Nanobody design against a HIT domain-containing protein

The target was a HIT domain-containing protein from an Actinomycetes bacterium: MPDECLFCKLVREGEHVGKTDGFVAIRDANPKAETHLLVLPERHVDTFRDVAAFPPHEAKRMLDFVAETARDAGLSDYRVVVNVGERAGQTIFHLHWHVLGGRVSGMPV

The starting nanobody, numbered sequentially like the target, was: EVQLVESGGGLVQAGESLRLSCAASGSIASANFVGWYRQPPGKQREGVAAIYPFGILEYAESVKGRFAISKANAKNTVYLQMNSLRPEDTAVYYCKVTIGRARYWGQGTQVTVSS

The predicted pose of the binder on its target:
Amino acid sequence: MPDECLFCKLVREGEHVGKTDGFVAIRDANPKAETHLLVLPERHVDTFRDVAAFPPHEAKRMLDFVAETARDAGLSDYRVVVNVGERAGQTIFHLHWHVLGGRVSGMPV
Amino acid sequence: EVQLVESGGGLVQAGESLRLSCAASGSIASANFVGWYRQPPGKQREGVAAIYPFGILEYAESVKGRFAISKANAKNTVYLQMNSLRPEDTAVYYCKVTIGRARYWGQGTQVTVSS
């Protein structure tokens, strides 16, 4: 197994619905809304606490890509959520942005 | 801190089965990675099987269809069912568990498969 992190594996081997330099968008395997996408860096960063690891231009590109991902999915209204830490509901420790649009079908992330 | 202890290894003939156990000293219900690795004689440690979040399983190509990983949360134990064993499966087998950001390894159990 080359990857211990599911999201590292999906960055390398998975189906992407969008990509930019250093970041990918994928579908959430367990969607909580009619549209539920994840935006994540290609390199492994554990949590939002660790965003200082990104140079300013990468941090900007990440934020722009989250918005672009929502736009490309046809969403005019949506939620952007980042869970930080186990007690806040983060179960996979690879930074990821939830993009949720349409009818929410259960507990939001 | 969680301690992991592997057991169930031994000497078997090719074609036979073994079930390895990895007993954890604490809860593994919240583990975000559970895996089995092996180190063949004279080679580097390699991944064998993994449980990722959401029940996603992965196996090394060489063991697909023969090995099955599982986790029993009530028993704090990880299993590796190894069927149709081959001499090339001979190795020290290690379990690994990640909980949050903490990573835990067992000490290993020897599996030897004779032809």

All structures here were computed, and every statement about binding rests on a prediction for the interface, not on a measurement.

1. The change p.Phe33Asn, in the nanobody's CDR1, was predicted to be harmful. It traded an aromatic ring for a small polar amide, but neither version could be placed reliably on the target, so no contact explained the result. The starting sequence remained the working design.

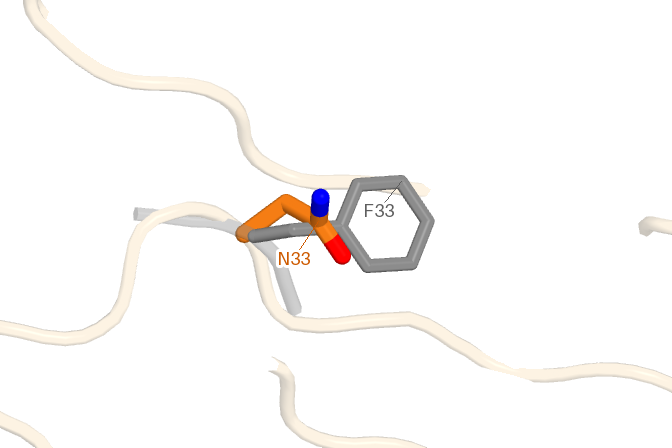
Close-up of p.Phe33Asn with the old binder laid onto the new pose, the old side chain gray and the new one orange; target residues, blue in the close-ups, are too distant to be drawn here. Throughout, dashed lines are the polar contacts of just the one model drawn; the description keeps to bonds found in a majority of the models.

2. In CDR2, p.Pro53Val came out behind in the prediction and was dropped. Valine kept the position hydrophobic but gave up the ring that restrains the backbone. With the pose still uncertain, a looser loop was only a possible explanation.

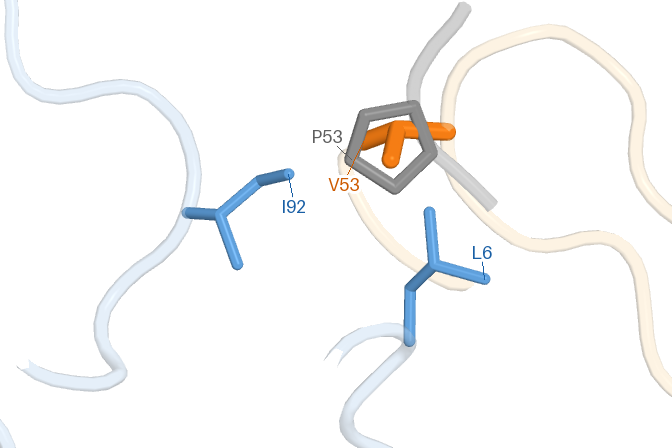
The p.Pro53Val change with target Leu6 and Ile92.

3. The pair p.Ser30Thr + p.Tyr52Met was predicted to be deleterious, and neither was kept. One added a methyl group in CDR1, and the other replaced a CDR2 phenol with a flexible thioether. No dependable pose emerged, and their effects could not be separated.

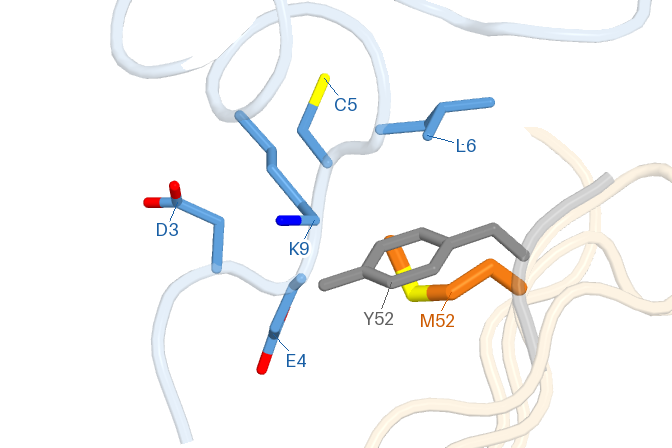
The p.Tyr52Met change with target residues Asp3 to Leu6 and Lys9.

4. Next, p.Tyr52Phe fell behind the working design in the prediction and was discarded. Only the hydroxyl had been removed, which suggested that it mattered, although the placement was too uncertain to identify a partner.

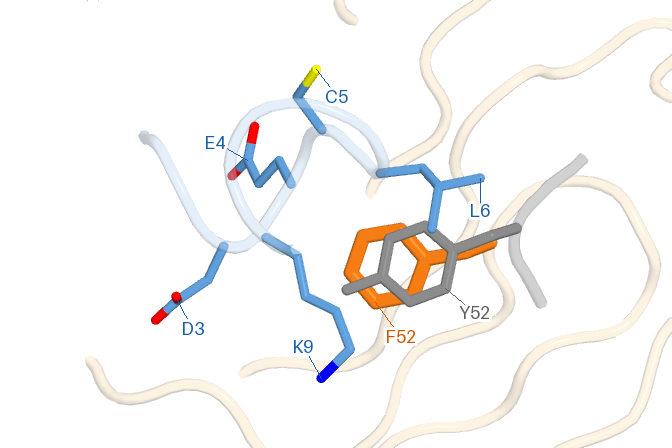
The p.Tyr52Phe change beside target Asp3, Glu4, Cys5, Leu6 and Lys9.

5. Together, p.Phe54Tyr + p.Gly100Glu were predicted to be harmful and were set aside. They put a hydroxyl on a CDR2 ring and an acidic side chain into CDR3. The complex remained ill-defined, and neither change could be singled out.

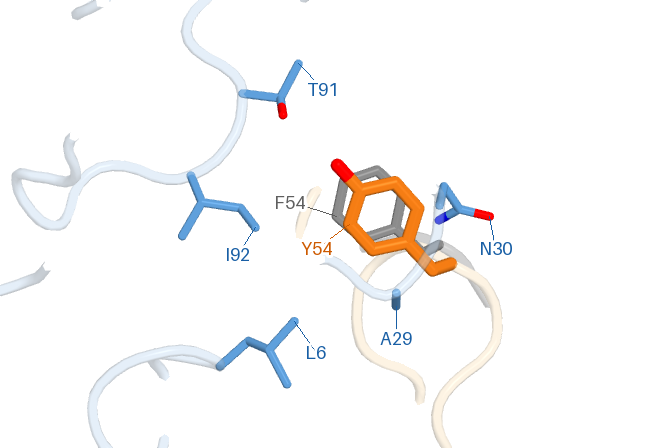
The p.Phe54Tyr change with target Leu6, Ala29, Asn30, Thr91 and Ile92.

6. With p.Tyr52Ile, the nanobody came out behind in the prediction, so the tyrosine stayed. Branched, aliphatic isoleucine offered neither a ring nor a hydroxyl, but there were no trustworthy contacts to compare.

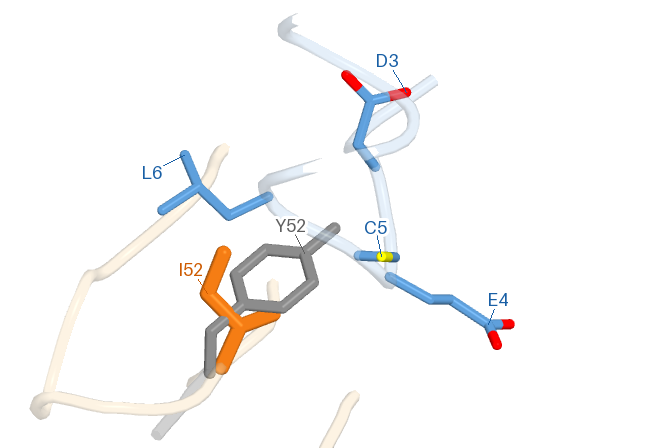
The p.Tyr52Ile change near target Asp3 to Leu6, with the old binder laid onto the new pose.

7. On its own, p.Gly100Glu was predicted to be deleterious and was not kept. Lost flexibility in CDR3 or the new charge could have been responsible; the unsettled pose did not say which. This change might thus have accounted for round 5, leaving the effect of the nanobody's Tyr54 unknown.

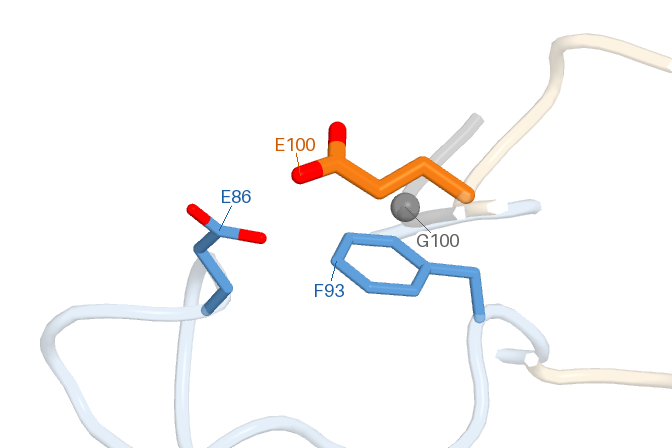
The p.Gly100Glu change with target Glu86 and Phe93.

8. For p.Ile56Leu in CDR2, the predicted effect was harmful. The change only moved a branch in a hydrophobic side chain, and without a credible pose the cause stayed obscure. The starting sequence was retained.

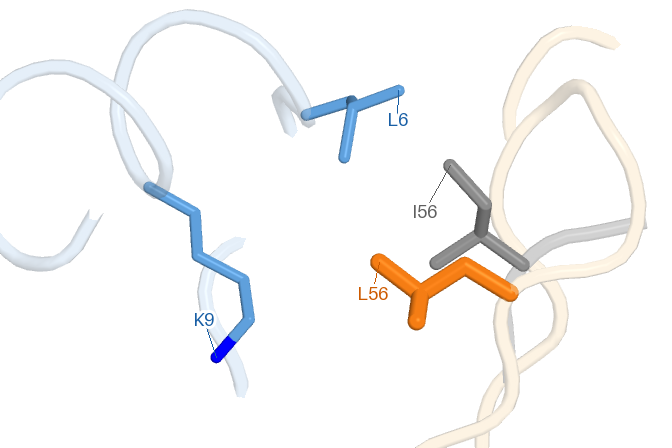
The p.Ile56Leu change with target Leu6 and Lys9.

9. In CDR3, p.Thr98Ile was predicted to be strongly beneficial and gave the new working design. The nanobody now had a well-defined position on the target, with its Ile98 resting against target Glu4. Glutamate has a nonpolar stem beneath its charged tip, and replacing threonine's hydroxyl with hydrocarbon plausibly gave that stem a better surface to lie on. One contact hardly explained so large a gain, however, and the change may have helped the whole interface settle.

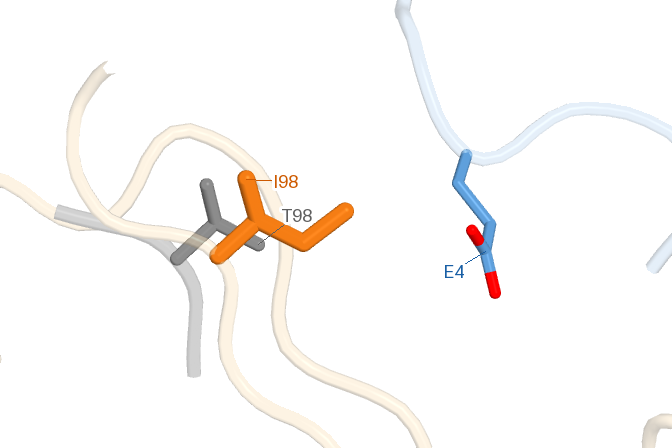
The p.Thr98Ile change with target Glu4.

10. The CDR2 change p.Glu58Tyr came out ahead in the prediction and was carried forward. The glutamate had touched target Met1 and formed a salt bridge with Lys9, but it also sat near the like charge of target Glu13. Tyrosine gave up those contacts and lay against target Pro2, which the nanobody's framework Tyr37 now reached too. Aromatic rings pack well on proline, and this, with relief of the repulsion, probably outweighed the lost salt bridge.

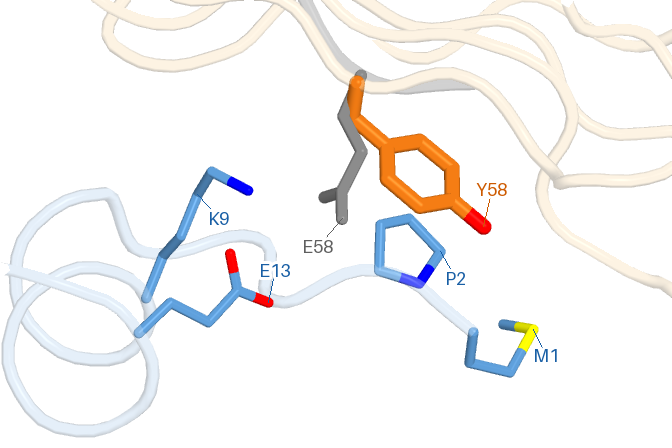
The p.Glu58Tyr change with target Met1, Pro2, Lys9 and Glu13.

11. At the same position, p.Tyr58Trp was predicted to be neutral. Tryptophan met target Pro2 as tyrosine had, and the nanobody's Phe33 also gained contact with that proline, to no net benefit. Either ring apparently sufficed, and the working design kept Tyr58.

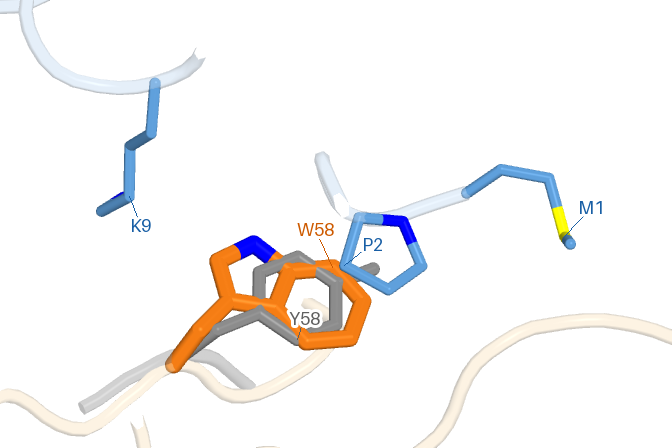
The p.Tyr58Trp change with target Met1, Pro2 and Lys9.

12. Made alone in the working design, p.Tyr52Met was predicted to be severely harmful and was rejected. The tyrosine had hydrogen-bonded to the backbone of target Asp3 while packing against Asp3, Cys5, Leu6 and Lys9. Methionine kept only the packing with Asp3 and Lys9, and the salt bridge from nanobody Arg103 to target Glu4 also disappeared. New contacts from nanobody Phe33 and Tyr58, to target Pro2 and Met1 respectively, did not compensate. Given the earlier results with phenylalanine and isoleucine, the site seemed to need both a broad ring and a hydrogen-bonding tip.

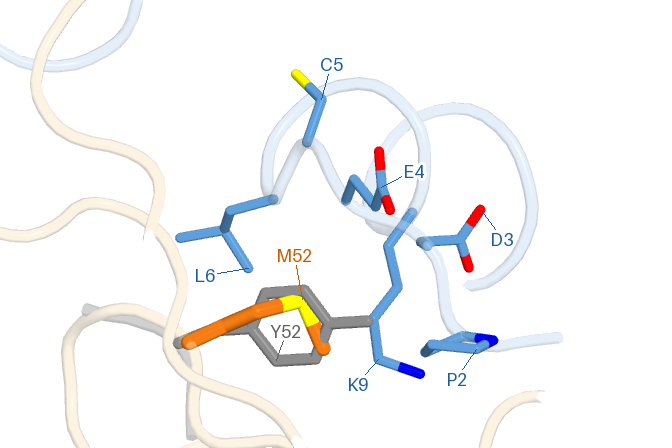
The p.Tyr52Met change with target Pro2 to Leu6 and Lys9.

13. The combination p.Ile56Glu + p.Ile98Glu came out far behind in the prediction and was abandoned. The two isoleucines had covered target Leu6 and Glu4, respectively; with glutamates in their place, the pose was no longer reliable. A carboxylate would be a poor neighbor for either a leucine or another carboxylate, so both changes were suspect, but their shares were unknown.

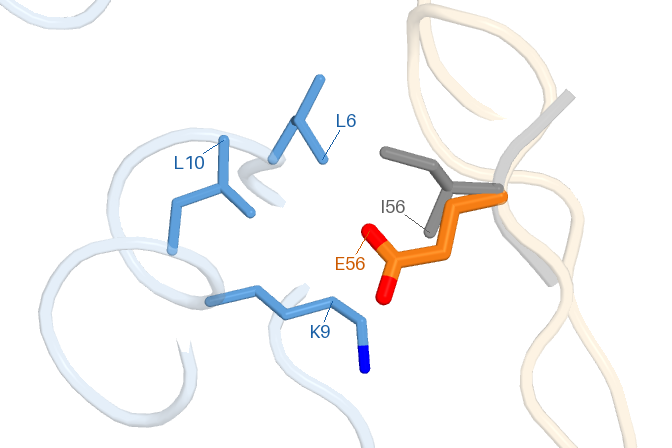
The p.Ile56Glu change near target Leu6, Lys9 and Leu10, with the variant laid onto the earlier design's pose.

14. Back in CDR1, p.Phe33Gln was predicted to be highly deleterious, and the phenylalanine stayed. Its ring had lain against target Glu4, whereas the glutamine variant had no well-defined pose. Asparagine had also fared poorly here, suggesting that a polar amide could not replace a flat, nonpolar surface against the glutamate's stem.

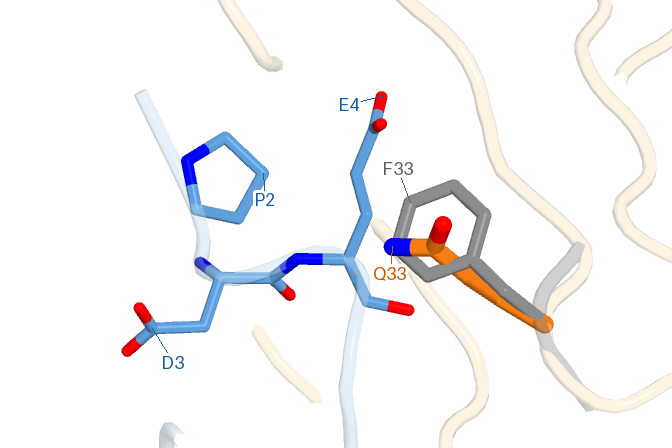
The p.Phe33Gln change near target Pro2, Asp3 and Glu4, with the variant laid onto the earlier design's pose.

15. One residue earlier, p.Asn32Gln was predicted to be helpful and joined the working design. Asparagine had hydrogen-bonded to the backbone of target Thr91. Glutamine bonded to the backbone of target Phe93 instead and also packed against Ile92. Its extra methylene probably let it keep a polar anchor on this loop while adding hydrophobic contact.

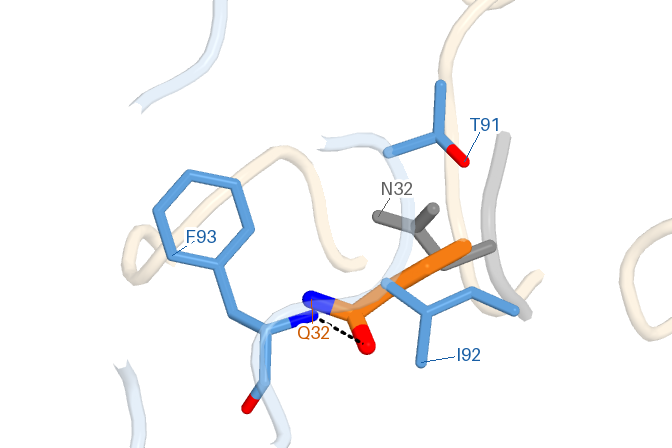
The p.Asn32Gln change with target Thr91, Ile92 and Phe93.

16. The prediction put p.Ile99Asn, in CDR3, behind the working design, and it was dropped. Isoleucine had only grazed target Glu86, and asparagine made no persistent contact with the target. So small a loss did not readily explain the result; the isoleucine may have helped shape its own loop.

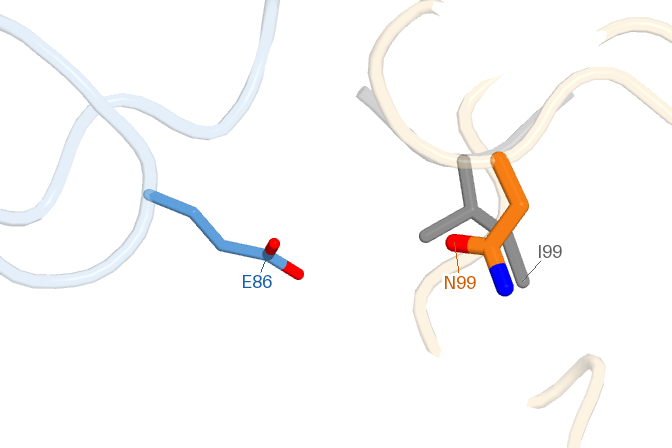
The p.Ile99Asn change with target Glu86.

17. In CDR2, p.Phe54Ser was predicted to be deleterious and was not adopted. The ring had packed against target Leu6, Ala29 and Asn30, while serine merely brushed Leu6. The nanobody's Ile56 lost its hold on that leucine as well, although its Phe33 picked up target Pro2. A small polar side chain presumably left this largely hydrophobic patch uncovered.

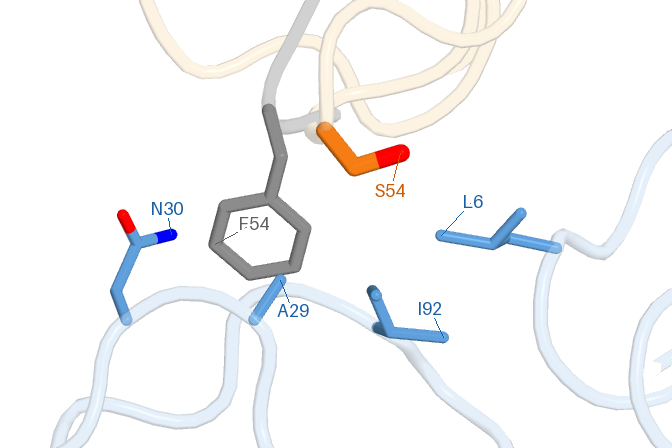
The p.Phe54Ser change with target Leu6, Ala29, Asn30 and Ile92.

18. With p.Pro53Gly, the design came out far behind in the prediction, and proline was retained. It had touched both target Leu6 and Ile92, whereas glycine scarcely reached Leu6. The neighboring nanobody Tyr52 gained contacts with target Glu4 and Cys5, hinting that the loop had shifted. Since hydrophobic valine had also been unfavorable, proline probably contributed its fixed shape as well as its surface.

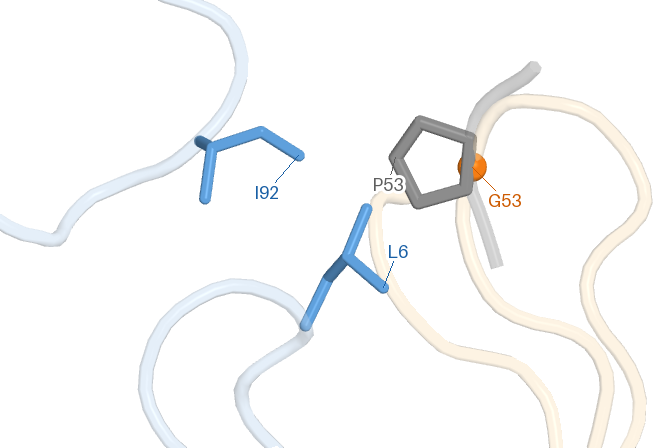
The p.Pro53Gly change with target Leu6 and Ile92.

19. The pair p.Val34Leu + p.Phe54Trp was predicted to be beneficial, and both changes were kept. Position 34, in CDR1, made no lasting target contact with either side chain. At position 54, tryptophan retained target Leu6 and Ala29, let go of Asn30, and added Phe7, Leu10, Asp28 and Leu38. Fuller coverage of this hydrophobic patch was a plausible explanation, consistent with the serine result. Neither change was tried alone, though, so an indirect contribution from the nanobody's Leu34 remained possible.

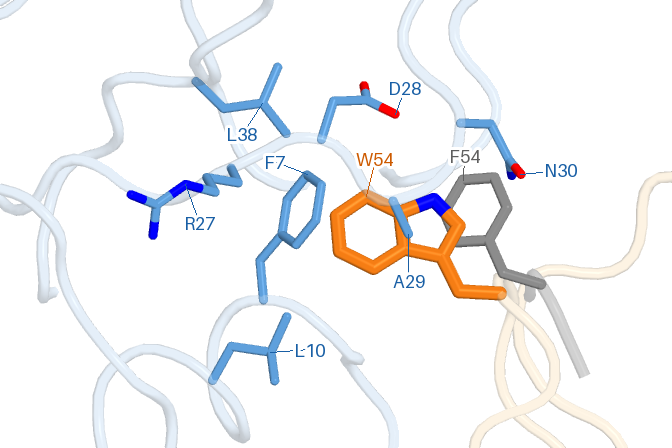
The p.Phe54Trp change with target Phe7, Leu10, Arg27 to Asn30 and Leu38.

The best design overall carried p.Asn32Gln + p.Val34Leu + p.Phe54Trp + p.Glu58Tyr + p.Thr98Ile. It came out far ahead of the start in the prediction and had a confidently modelled interface.

Its sequence was: EVQLVESGGGLVQAGESLRLSCAASGSIASAQFLGWYRQPPGKQREGVAAIYPWGILYYAESVKGRFAISKANAKNTVYLQMNSLRPEDTAVYYCKVIIGRARYWGQGTQVTVSS

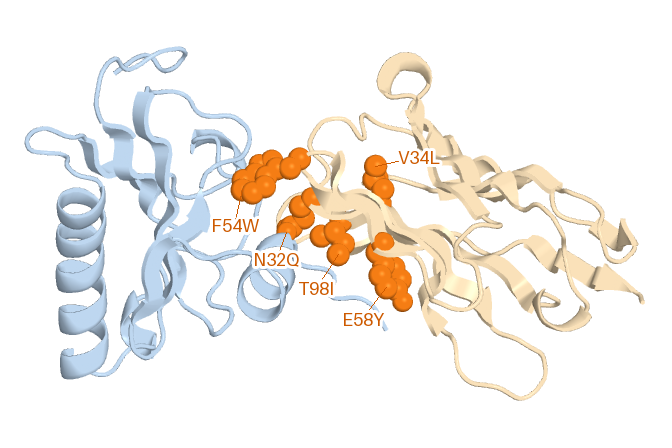
The whole final complex, with the target pale blue, the binder pale orange and the side chains that differ from the start shown as orange spheres.

The predictions favored a binder that gripped the target's N-terminal segment. Target Glu4 was best served by nonpolar packing from nanobody Phe33 and Ile98, alongside a hydrogen bond from Tyr37 and salt bridges from Lys96 and Arg103. Target Pro2 suited an aromatic residue at binder position 58, either tyrosine or tryptophan, and the target's Asp3 backbone called for the binder's Tyr52.

Around target Leu6, the preference was for hydrophobic side chains: a rigid proline at binder position 53, isoleucine at 56 and a large aromatic at 54, where tryptophan was introduced together with Leu34. Glutamine at binder position 32 reached the target's Ile92 and Phe93. The binder's Arg101 paired with target Asp46 and Asp50 despite the nearby Arg49, but, like binder Tyr37, Lys96 and Arg103, it was never varied.

The predictions disfavored polar amides at binder positions 33 and 99, serine at 54, leucine at 56, and every replacement tried for Tyr52 or Pro53. They also weighed against glutamate at 58, at 100, and at 56 and 98 together, in keeping with a target surface already rich in acidic residues.